# Lab notebook: a two-helix minibinder against a basic, loop-built surface

The target is the calcineurin-like phosphoesterase domain-containing protein from Paracoccaceae. The chosen site is mostly loop, and it poses a mixed chemical problem: arginines and lysines sit among greasy and aromatic residues, with a histidine or two and an acid nearby. A binder has to answer the positive charge and cover the oily patches at the same time. The starting minibinder approaches with helix 1, while helix 2 lies alongside and reaches the edge of the site.

Structures and binding outcomes here are all computed from models; nothing has been tested at the bench.

Target sequence: MANQTDGHRIYAIGDIHGCLDELTRVQKNIRQDLKNRPHPNPVTIYLGDFIDRGPDSRGVIDNLIAQDAAPNHTHMLFGNHDEMLLTYLKDATIPIRPNGPKINKIHWLHELGGGAETLRSYGVNGASFENPSAKQGEFIAALPDTHLQFFTNLELYIRLGSYLFVHAGINPDVALKDQTQDDLIWMREPFLSSDKDHGFTVVHGHTPVHAVENHGNRIAIDTGAVFGRYLSCLVLEDTDQSLLTDDGLKPCPPR

Starting binder sequence: MKKEMLEELQFIYDLQSDAYFGIEAWLERNGGEEEGVKEKLRRIEKLSKEFLDYSKEVVEKHFQ

The predicted pose of the binder on its target:
């Protein structure tokens, strides 16, 4: 029941999806919190899905690269939308989730994928899922090498104290060492409905919720920023769990 | 074949669930605060989940 953060104060941030204004607001709140309550070992963990759908995916990546001045203070996790970009770079014709269900024909550039918004943020306009290869070369040329490095260096998960940080979740039926990338970045059920005690608390995004949810064995923090709601910042320190807002810290909902 | 079918059913539901969340969020932004509308959307999502569970039972019973 008590949650330890291994001597860190952890700021965990949900799905950004190109919402640069929300990202900068949360980062400003983090800076203010650290000024008000100094801590020797702060860590910021971004849960992935940095791009797609929202107005400024390129701007989000620029921002995050600039924040990564000290790797031991910042972790960037791999989301399923981050996979879609890398899949498109490799072969523009492959649908999203290439290792997923065979029925899936959804392409990254389809409205459901949100990749057209990402290409537009890099100045590549007119991309269409009906002819997905047409703009691939333009996008490859427009994508800075530092941005490609950013995506290829994203981490699948981070263990820190009594917490596991991951984009989507875990398969509750297998040990952590046997989890697949597909599960870690695409999971919903049976993880979301599971009451299993994993031996750690899973902090995750991916599945949107109307407000941060604390289920005891997991904390869901994707509060739908790109849908016009807000970007959540969970603060974990020793056994304390809080939400960082414009008005300062609020208690995280109890189980 | 059974495992793949169950995964396909789950994937279809996951797409529907995201759509229901997006519609509710859109309504909140555009003044759709009528209590009955949000309740109906959540009922539709609940029924979709129940149908998913039923569909999985059918697959479990009739396929290998």
């Amino acid at each position: 029941m008590a949650n330890q953060t291994d001597g860190h104060r952890i700021y965990a941030i949900g799905d950004i999806h190109g919402c640069l204004d929300e990202l900068t607001r949360v980062q400003k709140n983090i800076r203010q919190d650290l000024k008000n309550r100094p801590h020797p070992n702060p860590v910021t963990i971004y849960l992935g899905d940095f791009i797609d759908r929202g107005p400024d995916s390129r701007g989000v990546i620029d921002n995050l690269i600039a924040q990564d001045a000290a790797p031991n203070h910042t972790h960037m996790l791999f989301g399923n939308h981050d996979e879609m970009l890398l899949t498109y770079l490799k072969d523009a014709t492959i649908p999203i989730r290439p290792n997923g269900p065979k029925i899936n024909k959804i392409h990254w550039l389809h409205e459901l994928g949100g990749g057209a918004e990402t290409l537009r943020s890099y100045g590549v306009n007119g991309a269409s899922f009906e002819n997905p290869s047409a703009k691939q070369g333009e996008f490859i040329a427009a994508l800075p090498d530092t941005h490609l490095q950013f995506f290829t260096n994203l981490e699948l998960y981070i263990r820190l104290g009594s917490y596991l940080f991951v984009h989507a979740g875990i398969n509750p039926d297998v040990a952590l060492k046997d989890q697949t990338q597909d599960d870690l970045i695409w999971m919903r059920e049976p993880f979301l409905s599971s009451d299993k005690d994993h031996g750690f608390t899973v902090v995750h995004g991916h599945t949107p919720v109307h407000a941060v949810e604390n289920h005891g064995n997991r904390i869901a923090i994707d509060t739908g920023a790109v849908f016009g709601r807000y970007l959540s910042c969970l603060v974990l320190e020793d056994t304390d769990q809080s939400l960082l807002t414009d008005d300062g810290l609020k208690p995280c909902p109890p189980r | 074949m059974k495992k793949e079918m169950l995964e396909e059913l789950q994937f279809i539901y996951d797409l529907q669930s995201d759509a229901y969340f997006g519609i509710e969020a859109w309504l909140e932004r555009n003044g759709g605060e009528e209590e009955g509308v949000k309740e109906k959307l959540r009922r539709i999502e609940k029924l979709s989940k129940e149908f998913l569970d039923y569909s999985k039972e059918v697959v479990e019973k009739h396929f290998q």

The starting design is the first incumbent. Each trial is judged against the incumbent of the moment.

## Trial 1: D14A

Binder D14, in helix 1, lies against target R188 and also hydrogen-bonds to it through its own backbone. The swap trims the acid to a methyl group.

Here is the call for D14A: predicted binding is down, by a large margin. The incumbent stays. The model settles on no trustworthy pose, so new contacts can't be read. A likely reason is the loss of a negative charge beside an arginine.

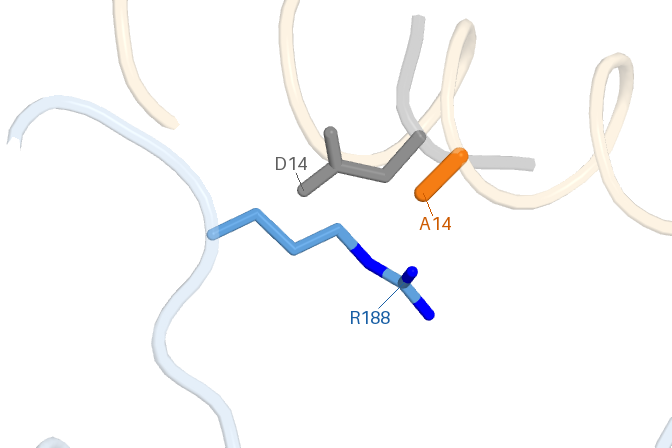
Close-up of D14A, with the old side chain in gray, the new one in orange and target residue R188 in blue. Dashes in these pictures mark polar contacts in a single prediction; the text counts only contacts that most of the models share.

## Trial 2: E4W/G22M/R29W

All three sit in helix 1. E4 forms a salt bridge with target K102, G22 only grazes F227, and the R29 side chain hydrogen-bonds to the backbone of F227 while resting on G228.

For the E4W/G22M/R29W variant, predicted affinity for the target falls relative to the incumbent, which is kept. Again the pose is too uncertain to interpret. Tryptophan can't replace the charge of E4, which may contribute, but the trio can't be separated.

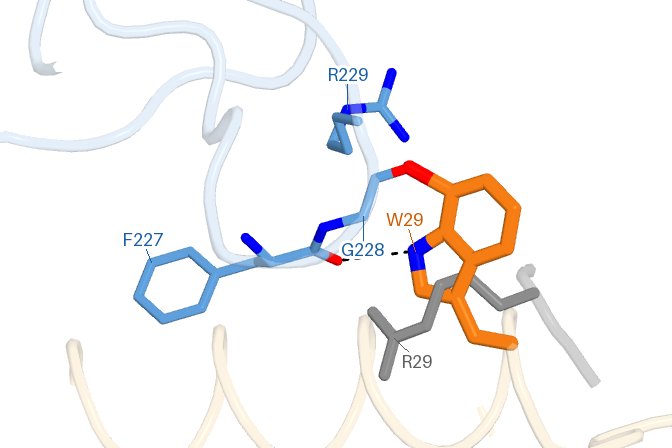
Close-up of R29W, with target residues F227, G228 and R229.

## Trial 3: E8R/E28I/R42Y

E8 lies over target P101 and I103, E28 pairs with R229 in a salt bridge, and R42, in helix 2, makes slight contact with H210.

Introduce E8R/E28I/R42Y and what you get is a predicted decline in binding. The swaps are dropped. No reliable pose emerges. The set removes two acids from a binder facing a basic surface, a plausible cost, though no single swap can be blamed.

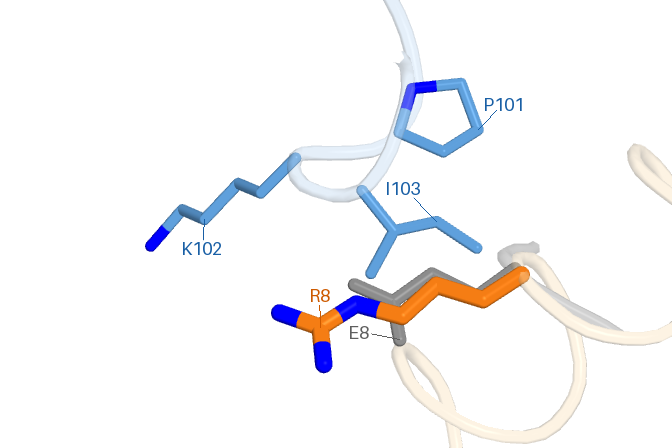
Close-up of E8R, with target residues P101, K102 and I103.

## Trial 4: A19E

A19, in helix 1, has no steady contact with the target. The swap gives it a longer, acidic side chain.

It seems that A19E, when placed in the incumbent, is favorable to predicted binding, and it becomes part of the new incumbent. E19 now rests against target L112, and binder S17 gains a hydrogen bond to R188. The simplest inference is reach: glutamate can extend to a surface that alanine is too short to meet.

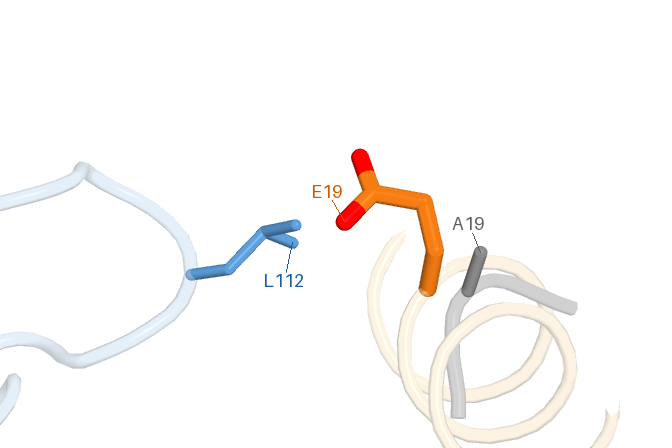
Close-up of A19E, with target residue L112.

## Trial 5: E7R/E19P/W26G

Three more helix 1 positions change. E7 has a marginal contact with target P101, the newly placed E19 covers L112, and W26 skims F227.

What E7R/E19P/W26G produces, where the target is concerned, is much weaker predicted binding. The incumbent stands. The pose is not dependable. Proline and glycine both disfavor helix, so the likely trouble is damage to helix 1 itself, although the swaps are untested singly.

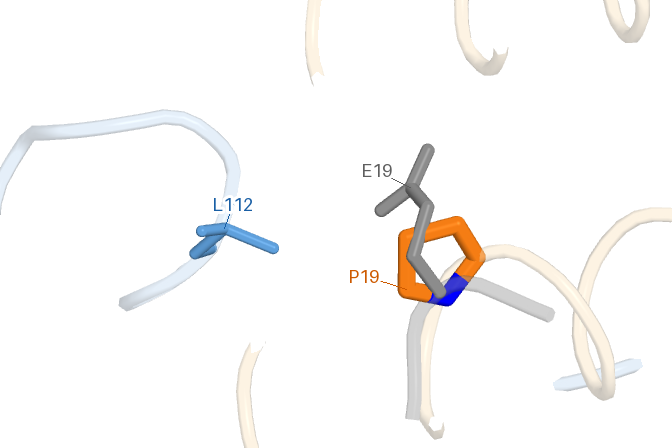
Close-up of E19P, with target residue L112.

## Trial 6: Q16F/Y54F/F63A

Q16 in helix 1 and Y54 and F63 in helix 2 all lack steady target contacts in the incumbent.

Here is the call for Q16F/Y54F/F63A: predicted binding is up, strongly. All three swaps carry forward. F16 now covers target L112, and F54 lies on K105 and I106; A63 still touches nothing. Nearby, L15 reaches I96 and W186, and E19 gains a salt bridge with R53. Added greasy contact is the probable reason, with the credit shared across the set.

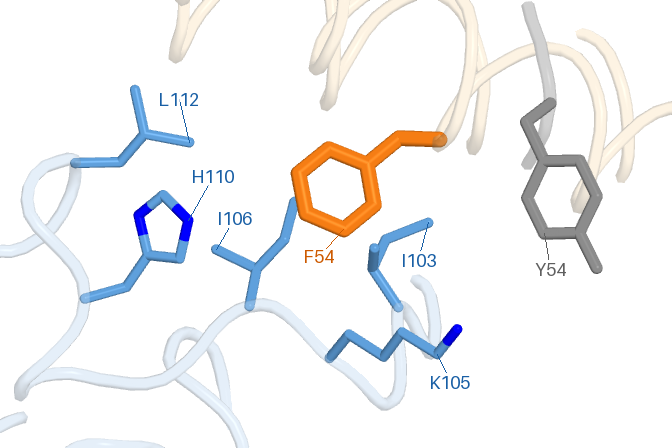
Close-up of Y54F, the old binder laid onto the new pose, with target residues I103, K105, I106, H110 and L112.

## Trial 7: E8Y/E28K/K61H

E8 still lies over target P101 and I103, and E28 still bridges to R229. K61, in helix 2, lightly meets K102.

For the E8Y/E28K/K61H variant, predicted affinity falls relative to the incumbent, which remains. Y8 keeps P101 and I103 and adds N104. K28 now leans on H210, and H61 has no steady contact. F11 trades I103 for N104, I12 lets go of I103, and L15 loses W186. Exchanging an acid for a lysine near R229 probably hurts, but it isn't isolated.

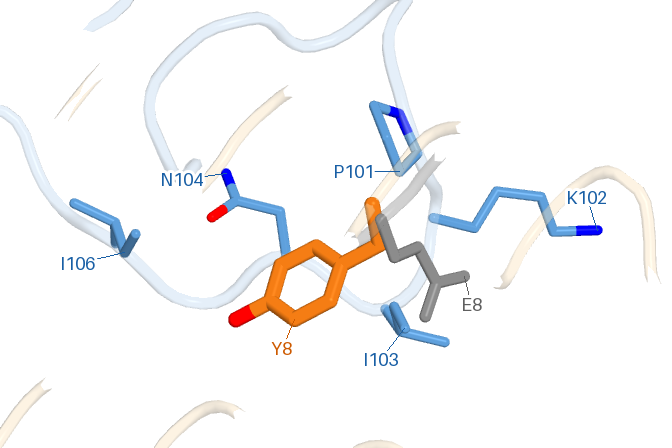
Close-up of E8Y, with target residues P101, K102, I103, N104 and I106.

## Trial 8: D14N/E19A/F54Y

D14 contacts R188 as before, E19 bridges to R53 and covers L112, and F54 lies on K105 and I106.

Introduce D14N/E19A/F54Y and what you get is a large predicted decline in binding. None of it is kept. N14 retains both the backbone hydrogen bond and the contact with R188, A19 merely brushes L112, and Y54 has no steady contact. L15 also loses I96 and W186, while F11 shifts from I103 to N104. Two negative charges facing arginines are gone, which fits the loss seen with D14A.

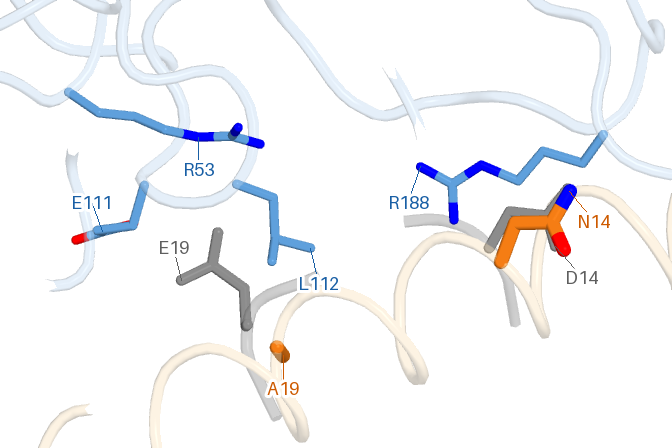
Close-up of D14N and E19A, with target residues R53, E111, L112 and R188.

## Trial 9: E8D/F11I/E50F

E8 covers P101 and I103. F11 spans I96, R97, P101, I103 and W186. E50, in helix 2, hydrogen-bonds to H110 but sits near the like-charged E111.

It seems that E8D/F11I/E50F, when placed in the incumbent, is strongly unfavorable to predicted binding; the swaps are discarded. D8 keeps only I103, and I11 only R97 and P101. F50 gains I106 and L112, and F54 gains I103. I12 loses I103, L15 loses W186, and S17 loses its hydrogen bond to R188. Isoleucine is smaller than phenylalanine and not aromatic, so poorer coverage at position 11 is a fair suspicion.

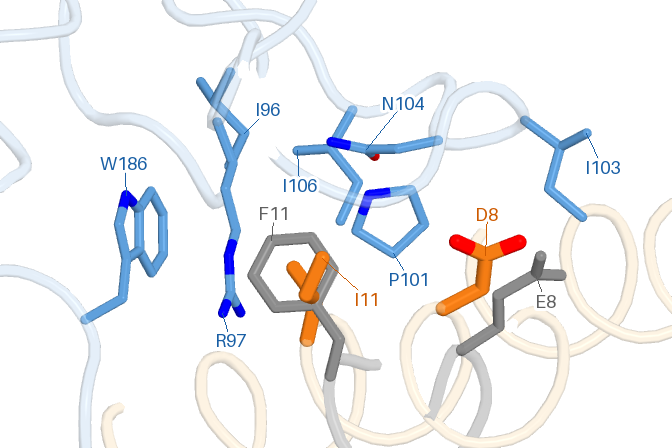
Close-up of F11I and E8D, with target residues I96, R97, P101, I103, N104, I106 and W186.

## Trial 10: E8Y/A25D/V58M

E8 is as before, A25 in helix 1 rests on F227 and R229, and V58 in helix 2 has a faint contact with I103.

What E8Y/A25D/V58M produces, where the target is concerned, is far weaker predicted binding. The incumbent holds. Y8 again meets P101, I103 and N104, D25 forms a salt bridge with R229 but leaves F227, and M58 settles on I103. F11 again moves from I103 to N104, I12 loses I103, and L15 loses W186. These contacts don't clearly explain so large a drop.

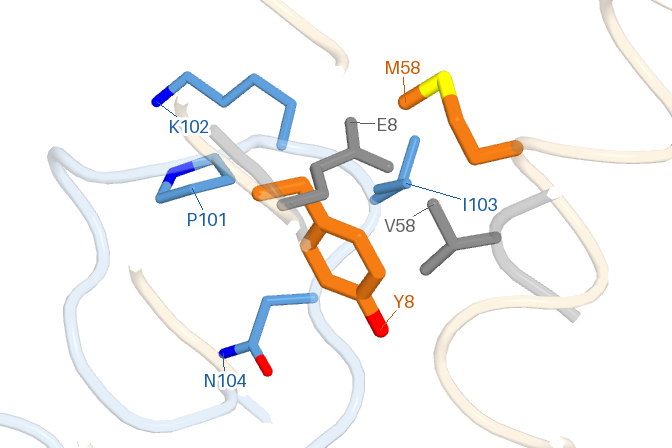
Close-up of E8Y and V58M, with target residues P101, K102, I103 and N104.

## Trial 11: D18E/F21E/F54E

D18 bridges to R53 and R188 and touches P208. F21 covers P208, V209, H210, F227 and R229. F54 lies on K105 and I106.

Here is the call for D18E/F21E/F54E: predicted binding is down. The swaps go no further. E18 keeps its contacts but comes near the target's acidic D222. E21 holds P208 and F227 and bridges to R229; E54 hardly meets I106. V58 and K61 gain I103 and F11 gains N104, yet D14 and S17 lose their hydrogen bonds to R188, and L15 loses W186. Replacing two aromatics with charged chains likely costs more than the new salt bridge returns.

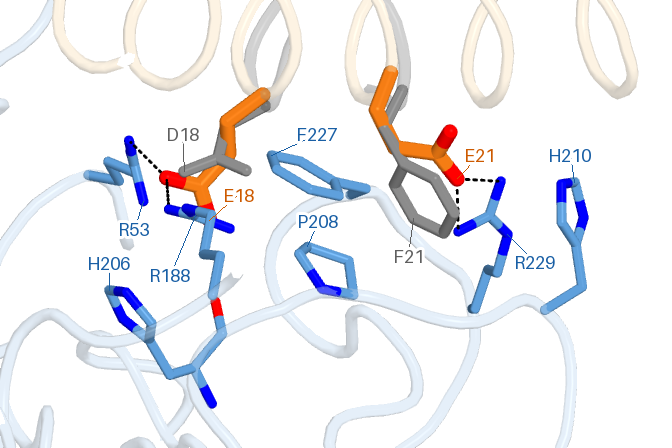
Close-up of F21E and D18E, with target residues R53, R188, H206, P208, H210, F227 and R229.

## Trial 12: E8Q/F21S/R29S

E8 and F21 hold the contacts already described, and the R29 side chain hydrogen-bonds to the backbone of G228 while resting on that residue.

For the E8Q/F21S/R29S variant, predicted affinity falls relative to the incumbent, which is retained. The Q8 side chain hydrogen-bonds to the backbone of K102 and still meets I103. S21 has only weak contact with P208, F227 and R229, and S29 has none that lasts. E28 gains a hydrogen bond to H210 and R43 meets E111, while L15 loses W186. Serine is probably too small to cover what F21 covers.

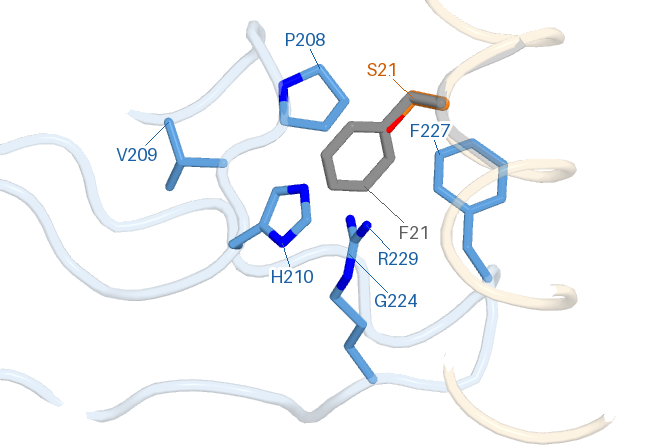
Close-up of F21S, with target residues P208, V209, H210, G224, F227 and R229.

## Trial 13: E24F/K46R/E50M

E24, in helix 1, leans on H210. In helix 2, K46 bridges to E111, and E50 hydrogen-bonds to H110 with E111's like charge close by.

Introduce E24F/K46R/E50M and what you get is a predicted improvement in binding. All three swaps enter the new incumbent. R46 keeps the salt bridge, M50 rests on H110, and F24 has no steady contact. L15 loses W186 here too, so that loss alone doesn't mark a weaker design. Relief of the repulsion between E50 and E111 is a reasonable inference, but the swaps aren't separated.

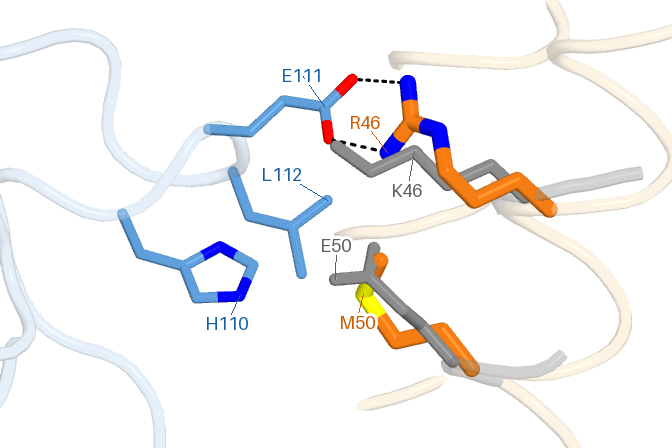
Close-up of E50M and K46R, with target residues H110, E111 and L112.

## Trial 14: E8L

In this incumbent, E8 rests on I103 alone. The swap exchanges its charge for a greasy side chain.

It seems that E8L, when placed in the incumbent, is inconsequential for predicted binding, and it is not adopted. L8 meets P101 and K102, but F11 loses I103 and binder E57 loses K105. Gains and losses may simply offset each other.

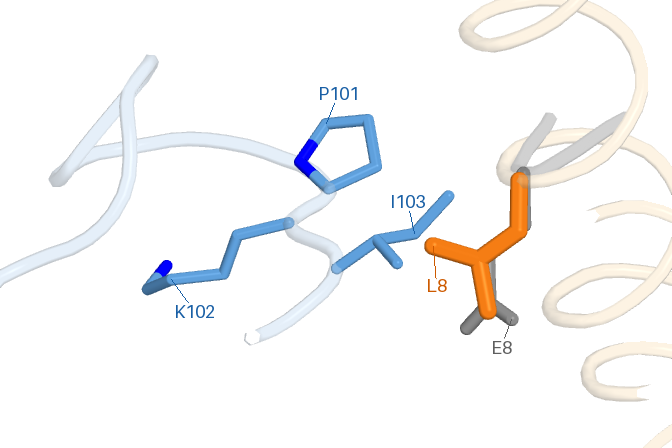
Close-up of E8L, with target residues P101, K102 and I103.

## Trial 15: G32D/K38E/K61R

G32, in the loop between the helices, and K38, in helix 2, have no steady target contact. The K61 side chain hydrogen-bonds to the backbone of K102.

What G32D/K38E/K61R produces, where the target is concerned, is unaltered predicted binding. The incumbent is unchanged. D32 and E38 remain without steady contacts, and R61 exchanges the hydrogen bond for a glancing touch on I103. Most of the change falls away from the interface, which may be why little happens.

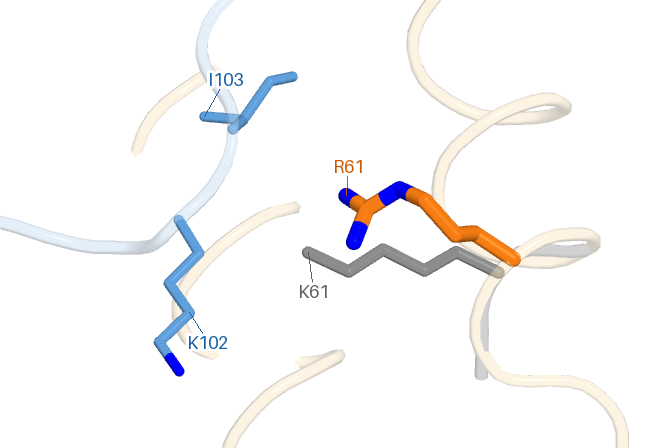
Close-up of K61R, with target residues K102 and I103.

## The design that stands

The overall best is the incumbent set in trial 13, combining A19E, Q16F/Y54F/F63A and E24F/K46R/E50M. It is predicted to bind far better than the starting design.

Final binder sequence: MKKEMLEELQFIYDLFSDEYFGIFAWLERNGGEEEGVKEKLRRIERLSKMFLDFSKEVVEKHAQ

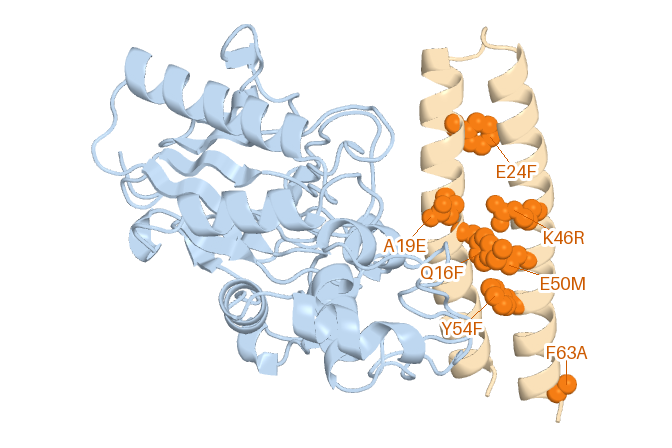
The whole final complex, with the target in pale blue, the binder in pale orange and the side chains that differ from the start as orange spheres.

## What this target wants from a binder

The predictions favor a helix 1 that alternates acids with large greasy side chains. The acids answer the arginines: D14 and D18 at R188, E19 at R53, E28 at R229. The evidence is firmest at 14, where D14A alone is costly, and at 19, where A19E alone helps. At 28, both isoleucine and lysine appear only in losing sets.

Between the acids, aromatic bulk looks valuable. F11 covers the patch around P101 and W186, and F21 the one around P208 and F227; every replacement tried at either position sits in a losing set. F16 against L112 and F54 against I106 arrived together in a strong gain, so their separate worth is unknown.

Helix 2 favors positive charge facing E111, from R43 and R46, and an uncharged M50 beside H110. Position 8 looks forgiving, since leucine alone matches glutamate there.

The predictions advise against stripping acids that face arginines, shrinking or charging the key aromatics, and putting proline or glycine within helix 1. They also caution that a new salt bridge, as with A25D or F21E, need not repay what the swaps around it cost.